Nanobody changes against a Parcubacteria nucleotidyltransferase domain

Target, a polymerase beta nucleotidyltransferase domain-containing protein from the Parcubacteria group: MIEEQYLTKLKSLIEQKIGKEPVKIFIYGSSLERDNFRDIDLGIEGQLSARQISELREYFEESTFPYQIDIIDFNQVSPDFKKEVLNSKMLWIKN

Starting nanobody: QVQLQESGGGLVQAGGSLRLSCAASERNLSTFTMGWFRQGPGKEREFAAAIRWSGGSTYYADSVKGRFTISRDNDKNTVYLQMNSLKPDDTAVYYCAASYLSFELMEKYPGEIDYWGQGTQVTVSS

The two are predicted to dock like this:
């Protein structure tokens, strides 16, 4: 599972880039369930454009954060996938 | 938009090798996971291999691990699948895929994959 120090750093990086945007961001997937995770999966809900999402992806790609951050726009996923994720273990990091 | 074009399929005898290529139209692939799926006769499309474009880490289905190798060439925006020790059960249409999903999500939720190629046929004779 994600250590608290990395969770705090991730929240800070998100705040720096999109802290003013009225969007919700959460962690889901294996980084919340086991120690041997490879990626941190982030879901975004709210009013971000495709351009803003692309810029956020590049921001993390260029950062020194030690994990790969996989950003998914939950406005663009299938209803079944969204339902399954929202009924699973999640951690909200921006509300 | 990303367009994907596979090539390199064909007929090969069991025990043989083939190398598939997937050329991508996107200039910057650094945020993508690229992958190969396959669909055998009468079967569902199934995951075979994936590579994280940035850093080049790889992930394989158990059925191909040790026999298949996925790689990429940054200069050509191309992903490769080297297939060795081919078996008749490897007969399938092979599809290139590109997505923002992690390895596990790509394998578990192929319906969420953003971009697919047209497919290239691989036939392994006994």
């Amino acid at each position: 599972m994600i250590e608290e120090q990395y969770l705090t750093k991730l929240k800070s990086l998100i705040e720096q880039k999109i802290g003013k945007e009225p969007v919700k961001i959460f962690i889901y997937g294996s980084s919340l369930e086991r120690d041997n995770f490879r990626d941190i999966d982030l879901g975004i809900e709210g009013q971000l454009s495709a351009r803003q999402i692309s810029e956020l992806r590049e921001y993390f790609e260029e950062s020194t954060f030690p994990y790969q951050i996989d950003i998914i726009d939950f406005n663009q996923v299938s209803p079944d996938f969204k339902k399954e994720v929202l009924n699973s273990k999640m951690l909200w990091i921006k509300n | 938009q990303v367009q994907l074009q596979e090539s390199g399929g064909g007929l090969v005898q069991a025990g043989g090798s083939l190398r598939l290529s997937c050329a991508a139209s996107e200039r910057n692939l650094s945020t993508f996971t690229m992958g190969w799926f396959r669909q055998g006769p009468g079967k569902e499309r199934e995951f075979a291999a994936a590579i994280r474009w940035s850093g080049g880490s790889t992930y394989y289905a158990d059925s191909v691990k040790g026999r298949f190798t996925i790689s990429r060439d940054n200069d050509k925006n191309t992903v490769y699948l080297q297939m060795n020790s081919l078996k008749p059960d490897d007969t399938a249409v092979y599809y290139c895929a590109a997505s923002y999903l992690s390895f596990e999500l790509m394998e578990k939720y192929p319906g969420e994959i953003d971009y697919w190629g047209q497919g290239t046929q691989v036939t392994v004779s006994s």

The site combined a helical patch around target Arg57 and Glu61, acidic strand residues Asp39, Asp41 and Asp70, and nonpolar surface at Tyr28, Ile72 and Phe81. Numbering runs sequentially along each chain, with no antibody scheme. Every structure and outcome here was computed, and none was measured. Each candidate was built on the best design so far, called the reference, and compared with it.

The first candidate was p.Ser54Tyr in CDR2, where serine hydrogen-bonded to target Glu61. The change was expected to lower affinity. No reliable pose emerged, perhaps because tyrosine holds its hydroxyl too far out to replace serine's.

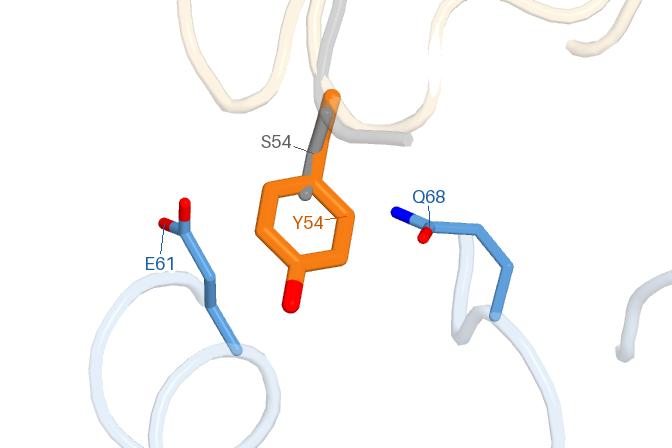
Binder p.Ser54Tyr near target Glu61 and Gln68, with the old side chain gray, the new one orange and target residues blue. Throughout, dashed lines are the polar contacts of just the one model drawn; the text goes by what most predictions agree on, which may be fewer bonds.

Next came p.Asn28Asp + p.Ser102Asn. Binder Asn28 in CDR1 grazed target Glu58, while Ser102 in CDR3 lay against target Asp39 and hydrogen-bonded to Asp41. Carrying both, the binder was predicted to bind far worse than the reference. Its placement became uncertain; charge repulsion at 28 or crowding at 102 could have been responsible.

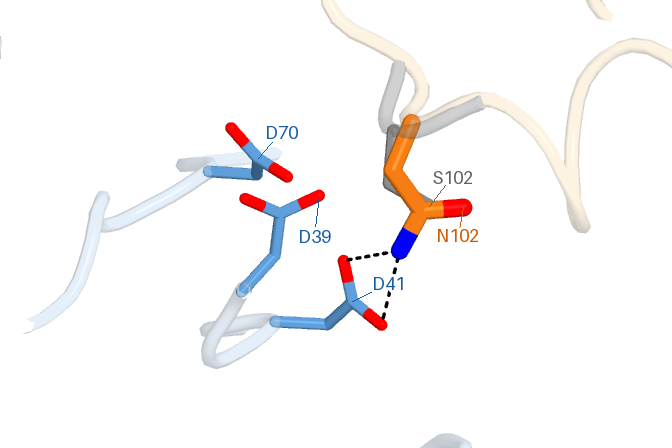
Binder p.Ser102Asn with target Asp39, Asp41 and Asp70.

The change p.Glu104Tyr replaced a CDR3 glutamate that hydrogen-bonded to target Ser30 and formed a salt bridge with Arg34. Binding-wise, the variant was predicted to be impaired. There was no trustworthy pose, but a neutral ring was probably a poor substitute for a carboxylate beside arginine.

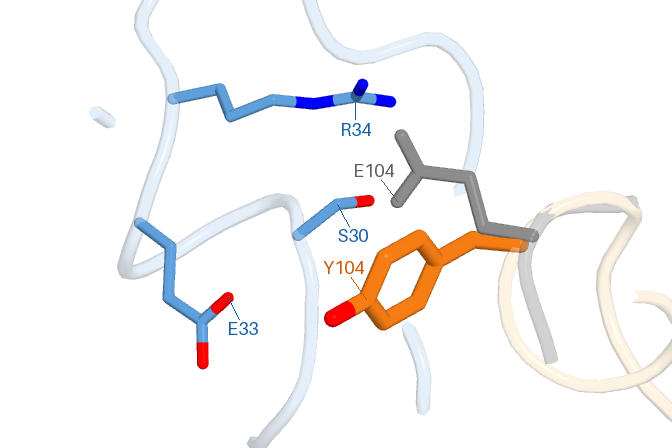
Binder p.Glu104Tyr with target Ser30, Glu33 and Arg34.

Also in CDR3, p.Tyr100His altered a ring that rested against target Arg57. Honestly, this looked like an improvement in the prediction, and it became the reference. Histidine kept the packing and added a hydrogen bond to Arg57, plausibly through an unprotonated ring nitrogen. Binder Thr31 and Ser54 also settled against target Glu61.

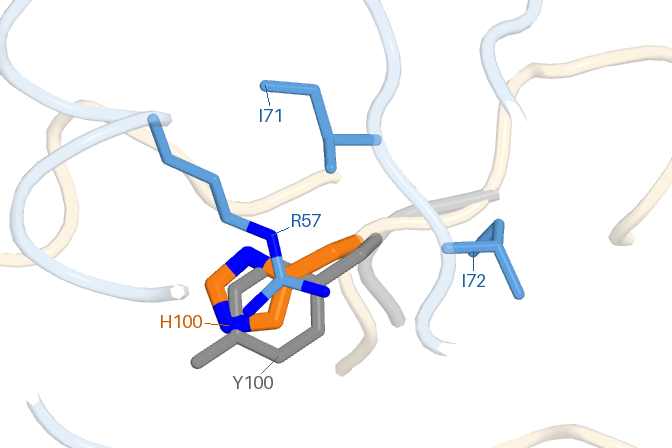
Binder p.Tyr100His with target Arg57, Ile71 and Ile72.

Then came p.Thr31Gly + p.His100Tyr. Thr31 in CDR1 touched target Arg57, Glu58 and Glu61, and His100 had its bond and packing with Arg57. Once both changes were made, the modelled grip was far looser than the reference's, with no dependable pose. Reverting 100 presumably cost something, and glycine may have compounded that by removing a side chain from the same helical patch.

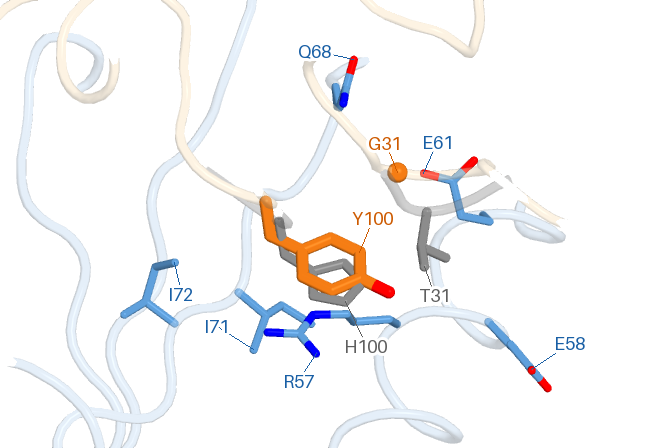
Binder p.Thr31Gly + p.His100Tyr with target residues including Arg57, Glu58 and Glu61.

With p.His100Trp, a larger ring replaced the histidine bonded to target Arg57. This was expected to lower affinity. Tryptophan still lay against the arginine but made no hydrogen bond. Like tyrosine, it suggested that packing alone was worth less here than packing plus a well-placed acceptor.

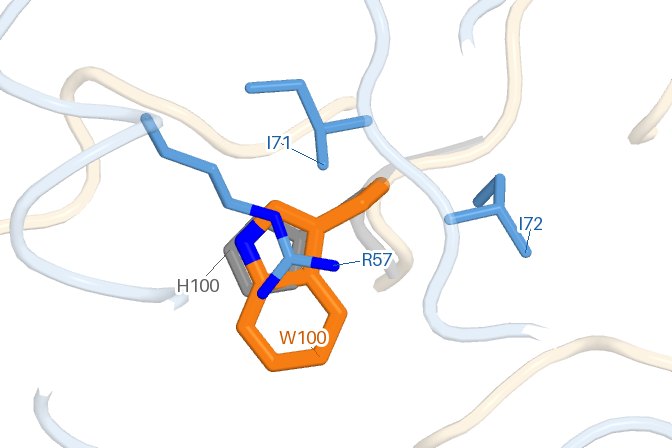
Binder p.His100Trp with target Arg57, Ile71 and Ile72.

The candidate p.Leu101Val + p.Tyr109Phe changed two CDR3 residues. Leu101 contacted target Ile72, while Tyr109 leaned on target Phe81 and Glu84 and hydrogen-bonded to the latter. Carrying the pair, the binder was predicted to bind far worse and could not be placed reliably. Valine has less reach and phenylalanine lacks the hydroxyl, so either loss might have mattered.

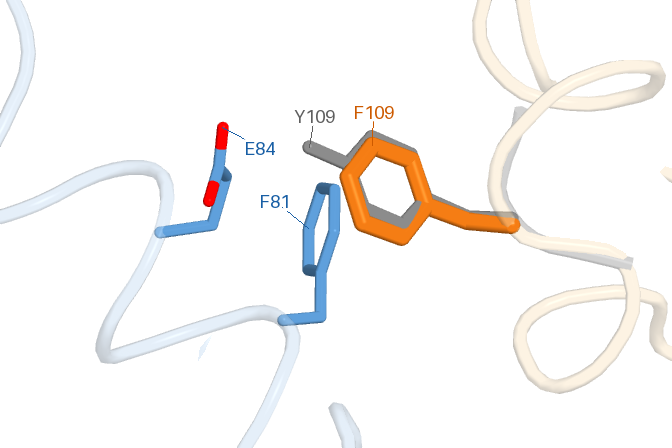
Binder p.Tyr109Phe with target Phe81 and Glu84.

In p.Ser30Arg + p.Leu105Met, the binder's own Ser30 in CDR1 had only brushed target Glu61, and Leu105 in CDR3 sat against target Tyr28. Predicted binding was improved, and both changes entered the reference. Arg30 formed salt bridges with target Glu58 and Glu62, while Met105 touched Asp41 as well as Tyr28. Binder Glu104 regained a hydrogen bond to target Ser30 but came close to the like-charged Asp41, and binder Thr31 left Glu61. Charge pairing and methionine's flexible reach were both plausible contributors.

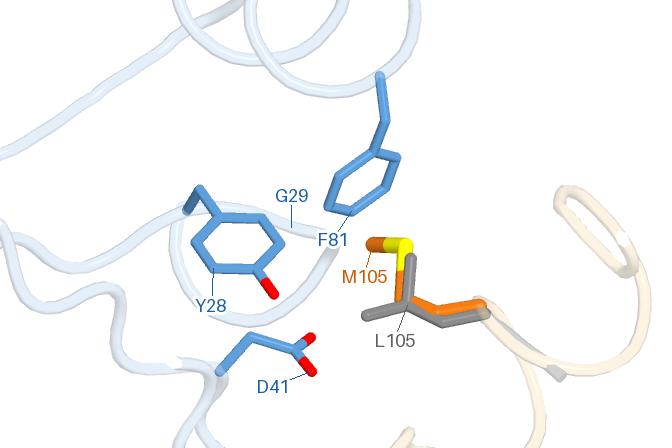
Binder p.Leu105Met with target Tyr28, Gly29, Asp41 and Phe81.

The change p.Met105Arg replaced the methionine lying against target Tyr28 and Asp41. Honestly, the model made this look like a big step backward. No convincing pose remained. Despite the nearby aspartate, a bulky charged group probably suited this partly aromatic spot poorly.

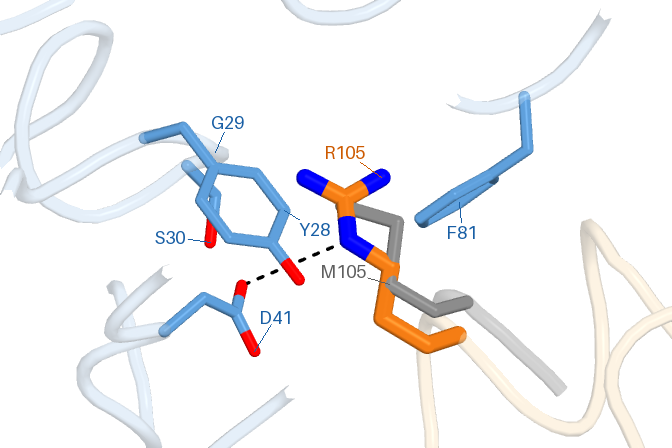
Binder p.Met105Arg with target residues including Tyr28, Asp41 and Phe81.

Next, p.Arg30Ser + p.Met105Gln changed the arginine paired with target Glu58 and Glu62 and the methionine touching Tyr28 and Asp41. Once both were made, the predicted grip was much looser. Serine merely skimmed Glu61, and glutamine kept only Tyr28. Binder Ser102 lost its bond to target Asp41 and its contact with Asp70, although Glu104 moved clear of Asp41. The lost salt bridges and the more polar residue at 105 may both have hurt.

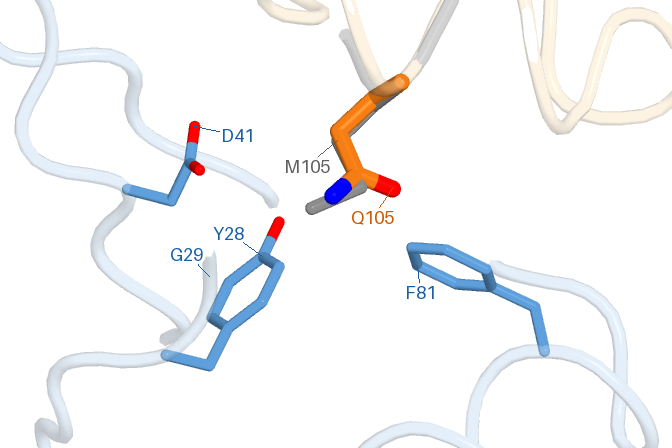
Binder p.Met105Gln with target Tyr28, Gly29, Asp41 and Phe81.

The candidate p.Glu104Asp shortened the acid that bonded to target Ser30 and Arg34 while sitting near Asp41. It was expected to leave affinity about intact, and the reference stayed. Aspartate kept both favorable interactions and avoided Asp41, with no clear net benefit. Taken with the tyrosine result, this suggested that the carboxylate mattered more than its exact reach.

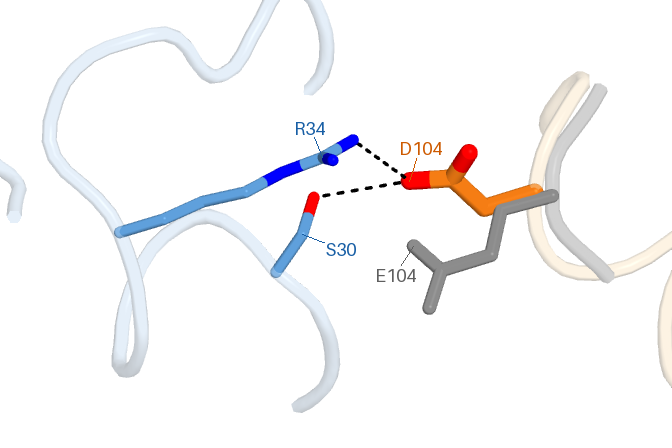
Binder p.Glu104Asp with target Ser30 and Arg34.

Then came p.Arg52Gly + p.Ser102Thr. Arg52 in CDR2 formed salt bridges with target Asp39 and Asp70 and touched Gln68; Ser102 contacted the same aspartates and bonded to Asp41. Carrying these, the binder was computed to bind far worse, without a credible pose. Stripping a positive charge from this acidic patch was a likely cause, but threonine's extra methyl could not be cleared of blame.

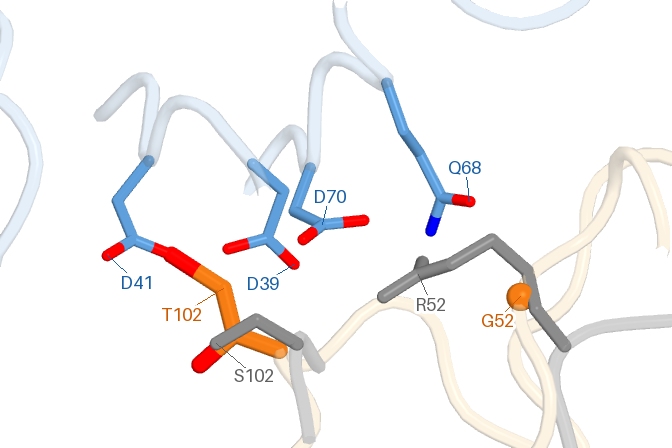
Binder p.Arg52Gly + p.Ser102Thr with target Asp39, Asp41, Gln68 and Asp70.

The change p.Glu112Lys reversed the charge of a CDR3 residue that hydrogen-bonded to the backbone and side chain of target Ser78 and rested on Phe81. Binding-wise, the prediction was badly impaired. The pose was uncertain, possibly because lysine cannot accept hydrogen bonds as the carboxylate did.

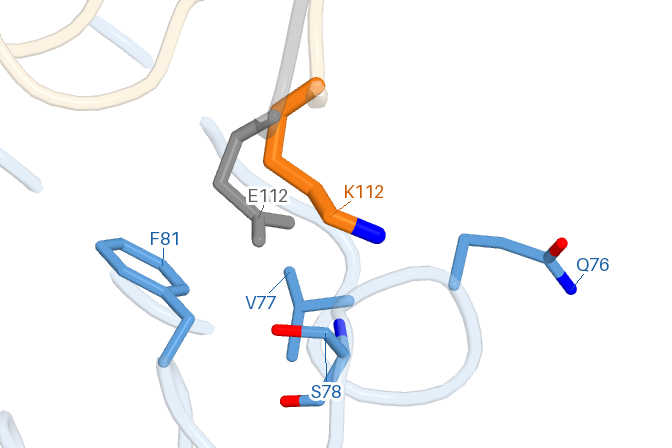
Binder p.Glu112Lys with target Gln76, Val77, Ser78 and Phe81.

In CDR1, p.Thr33Ile replaced a residue with no steady hold on the target. Honestly, the computed result looked like an improvement, and it became the reference. Isoleucine made no lasting contact either, and binder Ser102 stopped touching target Asp39. The contacts did not explain the gain.

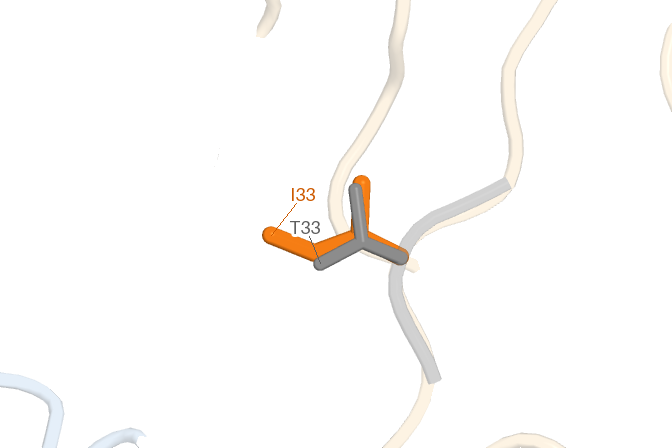
Binder p.Thr33Ile, with no target residue close enough to draw.

The candidate p.Gly55Ser + p.Asp114Asn changed positions in CDR2 and CDR3, neither in persistent contact with the target. Once both were made, the predicted grip was about as tight as before, so the reference stayed. The new residues also kept off the interface, which probably explained the tolerance.

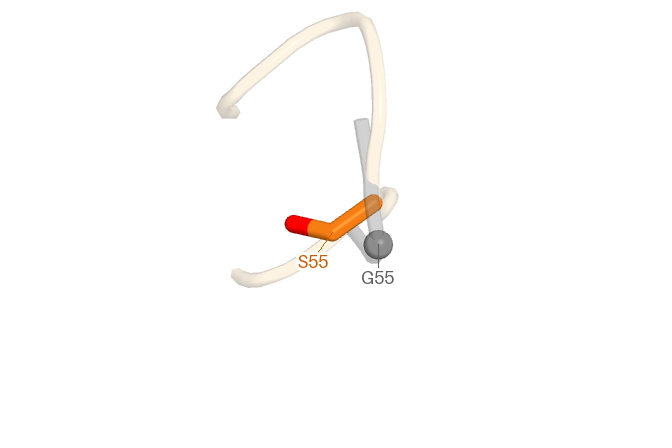
Binder p.Gly55Ser, with no target residue near enough to show.

With p.Leu101Gly + p.Glu112Arg, the changes fell on the leucine against target Ile72 and the glutamate engaging Ser78 and Phe81. The pair was expected to lower affinity sharply, and no secure pose was found. Arginine presumably shared lysine's problem at 112, while glycine left no side chain for Ile72. Their shares could not be separated.

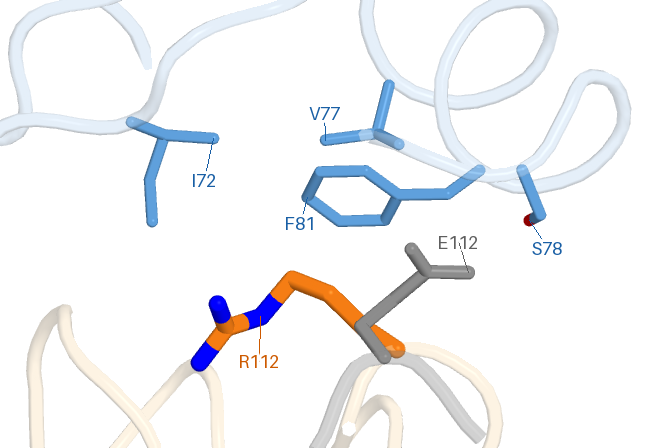
Binder p.Glu112Arg with target Ile72, Val77, Ser78 and Phe81.

The change p.Phe103Leu replaced a CDR3 ring that only grazed target Arg38 and Asp39. Carrying it, the binder was predicted to bind worse. Leucine made no steady contact, binder Ser102 lost its bond to target Asp41, and binder Glu104 lost its bond to target Ser30 while moving away from Asp41. The ring may have been holding its neighbors in position.

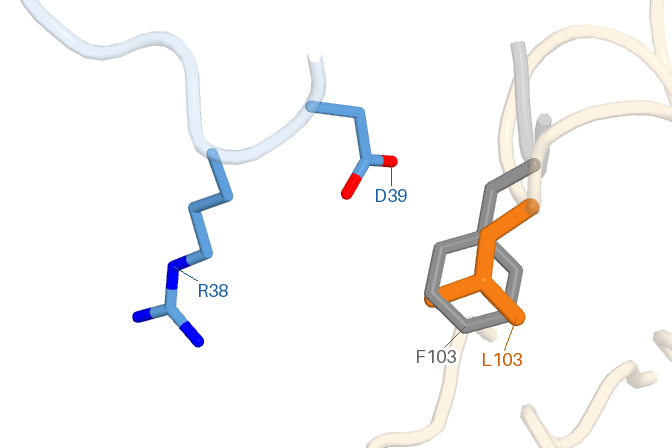
Binder p.Phe103Leu with target Arg38 and Asp39.

The best design was therefore p.Ser30Arg + p.Thr33Ile + p.Tyr100His + p.Leu105Met, predicted to bind far better than the starting nanobody, with a confidently modelled interface.

Final nanobody: QVQLQESGGGLVQAGGSLRLSCAASERNLRTFIMGWFRQGPGKEREFAAAIRWSGGSTYYADSVKGRFTISRDNDKNTVYLQMNSLKPDDTAVYYCAASHLSFEMMEKYPGEIDYWGQGTQVTVSS

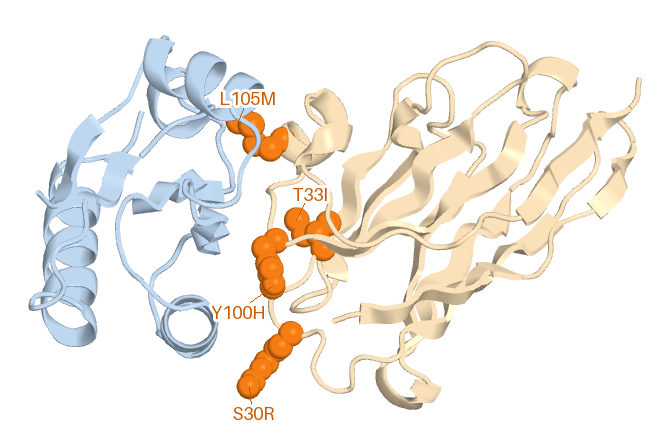
The final complex, with the target pale blue, the binder pale orange and side chains differing from the start as orange spheres.

Overall, the predictions favored positive charge facing the target's acidic patches: binder Arg30 toward Glu58 and Glu62, and binder Arg52 toward Asp39 and Asp70. They favored a hydrogen-bonding histidine at 100 against target Arg57, a small serine at 54 for Glu61, an acid of either length at 104 near target Ser30, and glutamate at 112 for Ser78. Methionine suited 105 beside target Tyr28, Phe103 seemed to support CDR3, and Ile33 helped for reasons unknown.

Binder Thr31, Leu101, Ser102 and Tyr109 also carried the interface and looked worth keeping, although they, like positions 30 and 52, were changed only in pairs. The predictions argued against large aromatics at 54, 100 and 104, positive charge at 105 or 112, and trimming the ring at 103.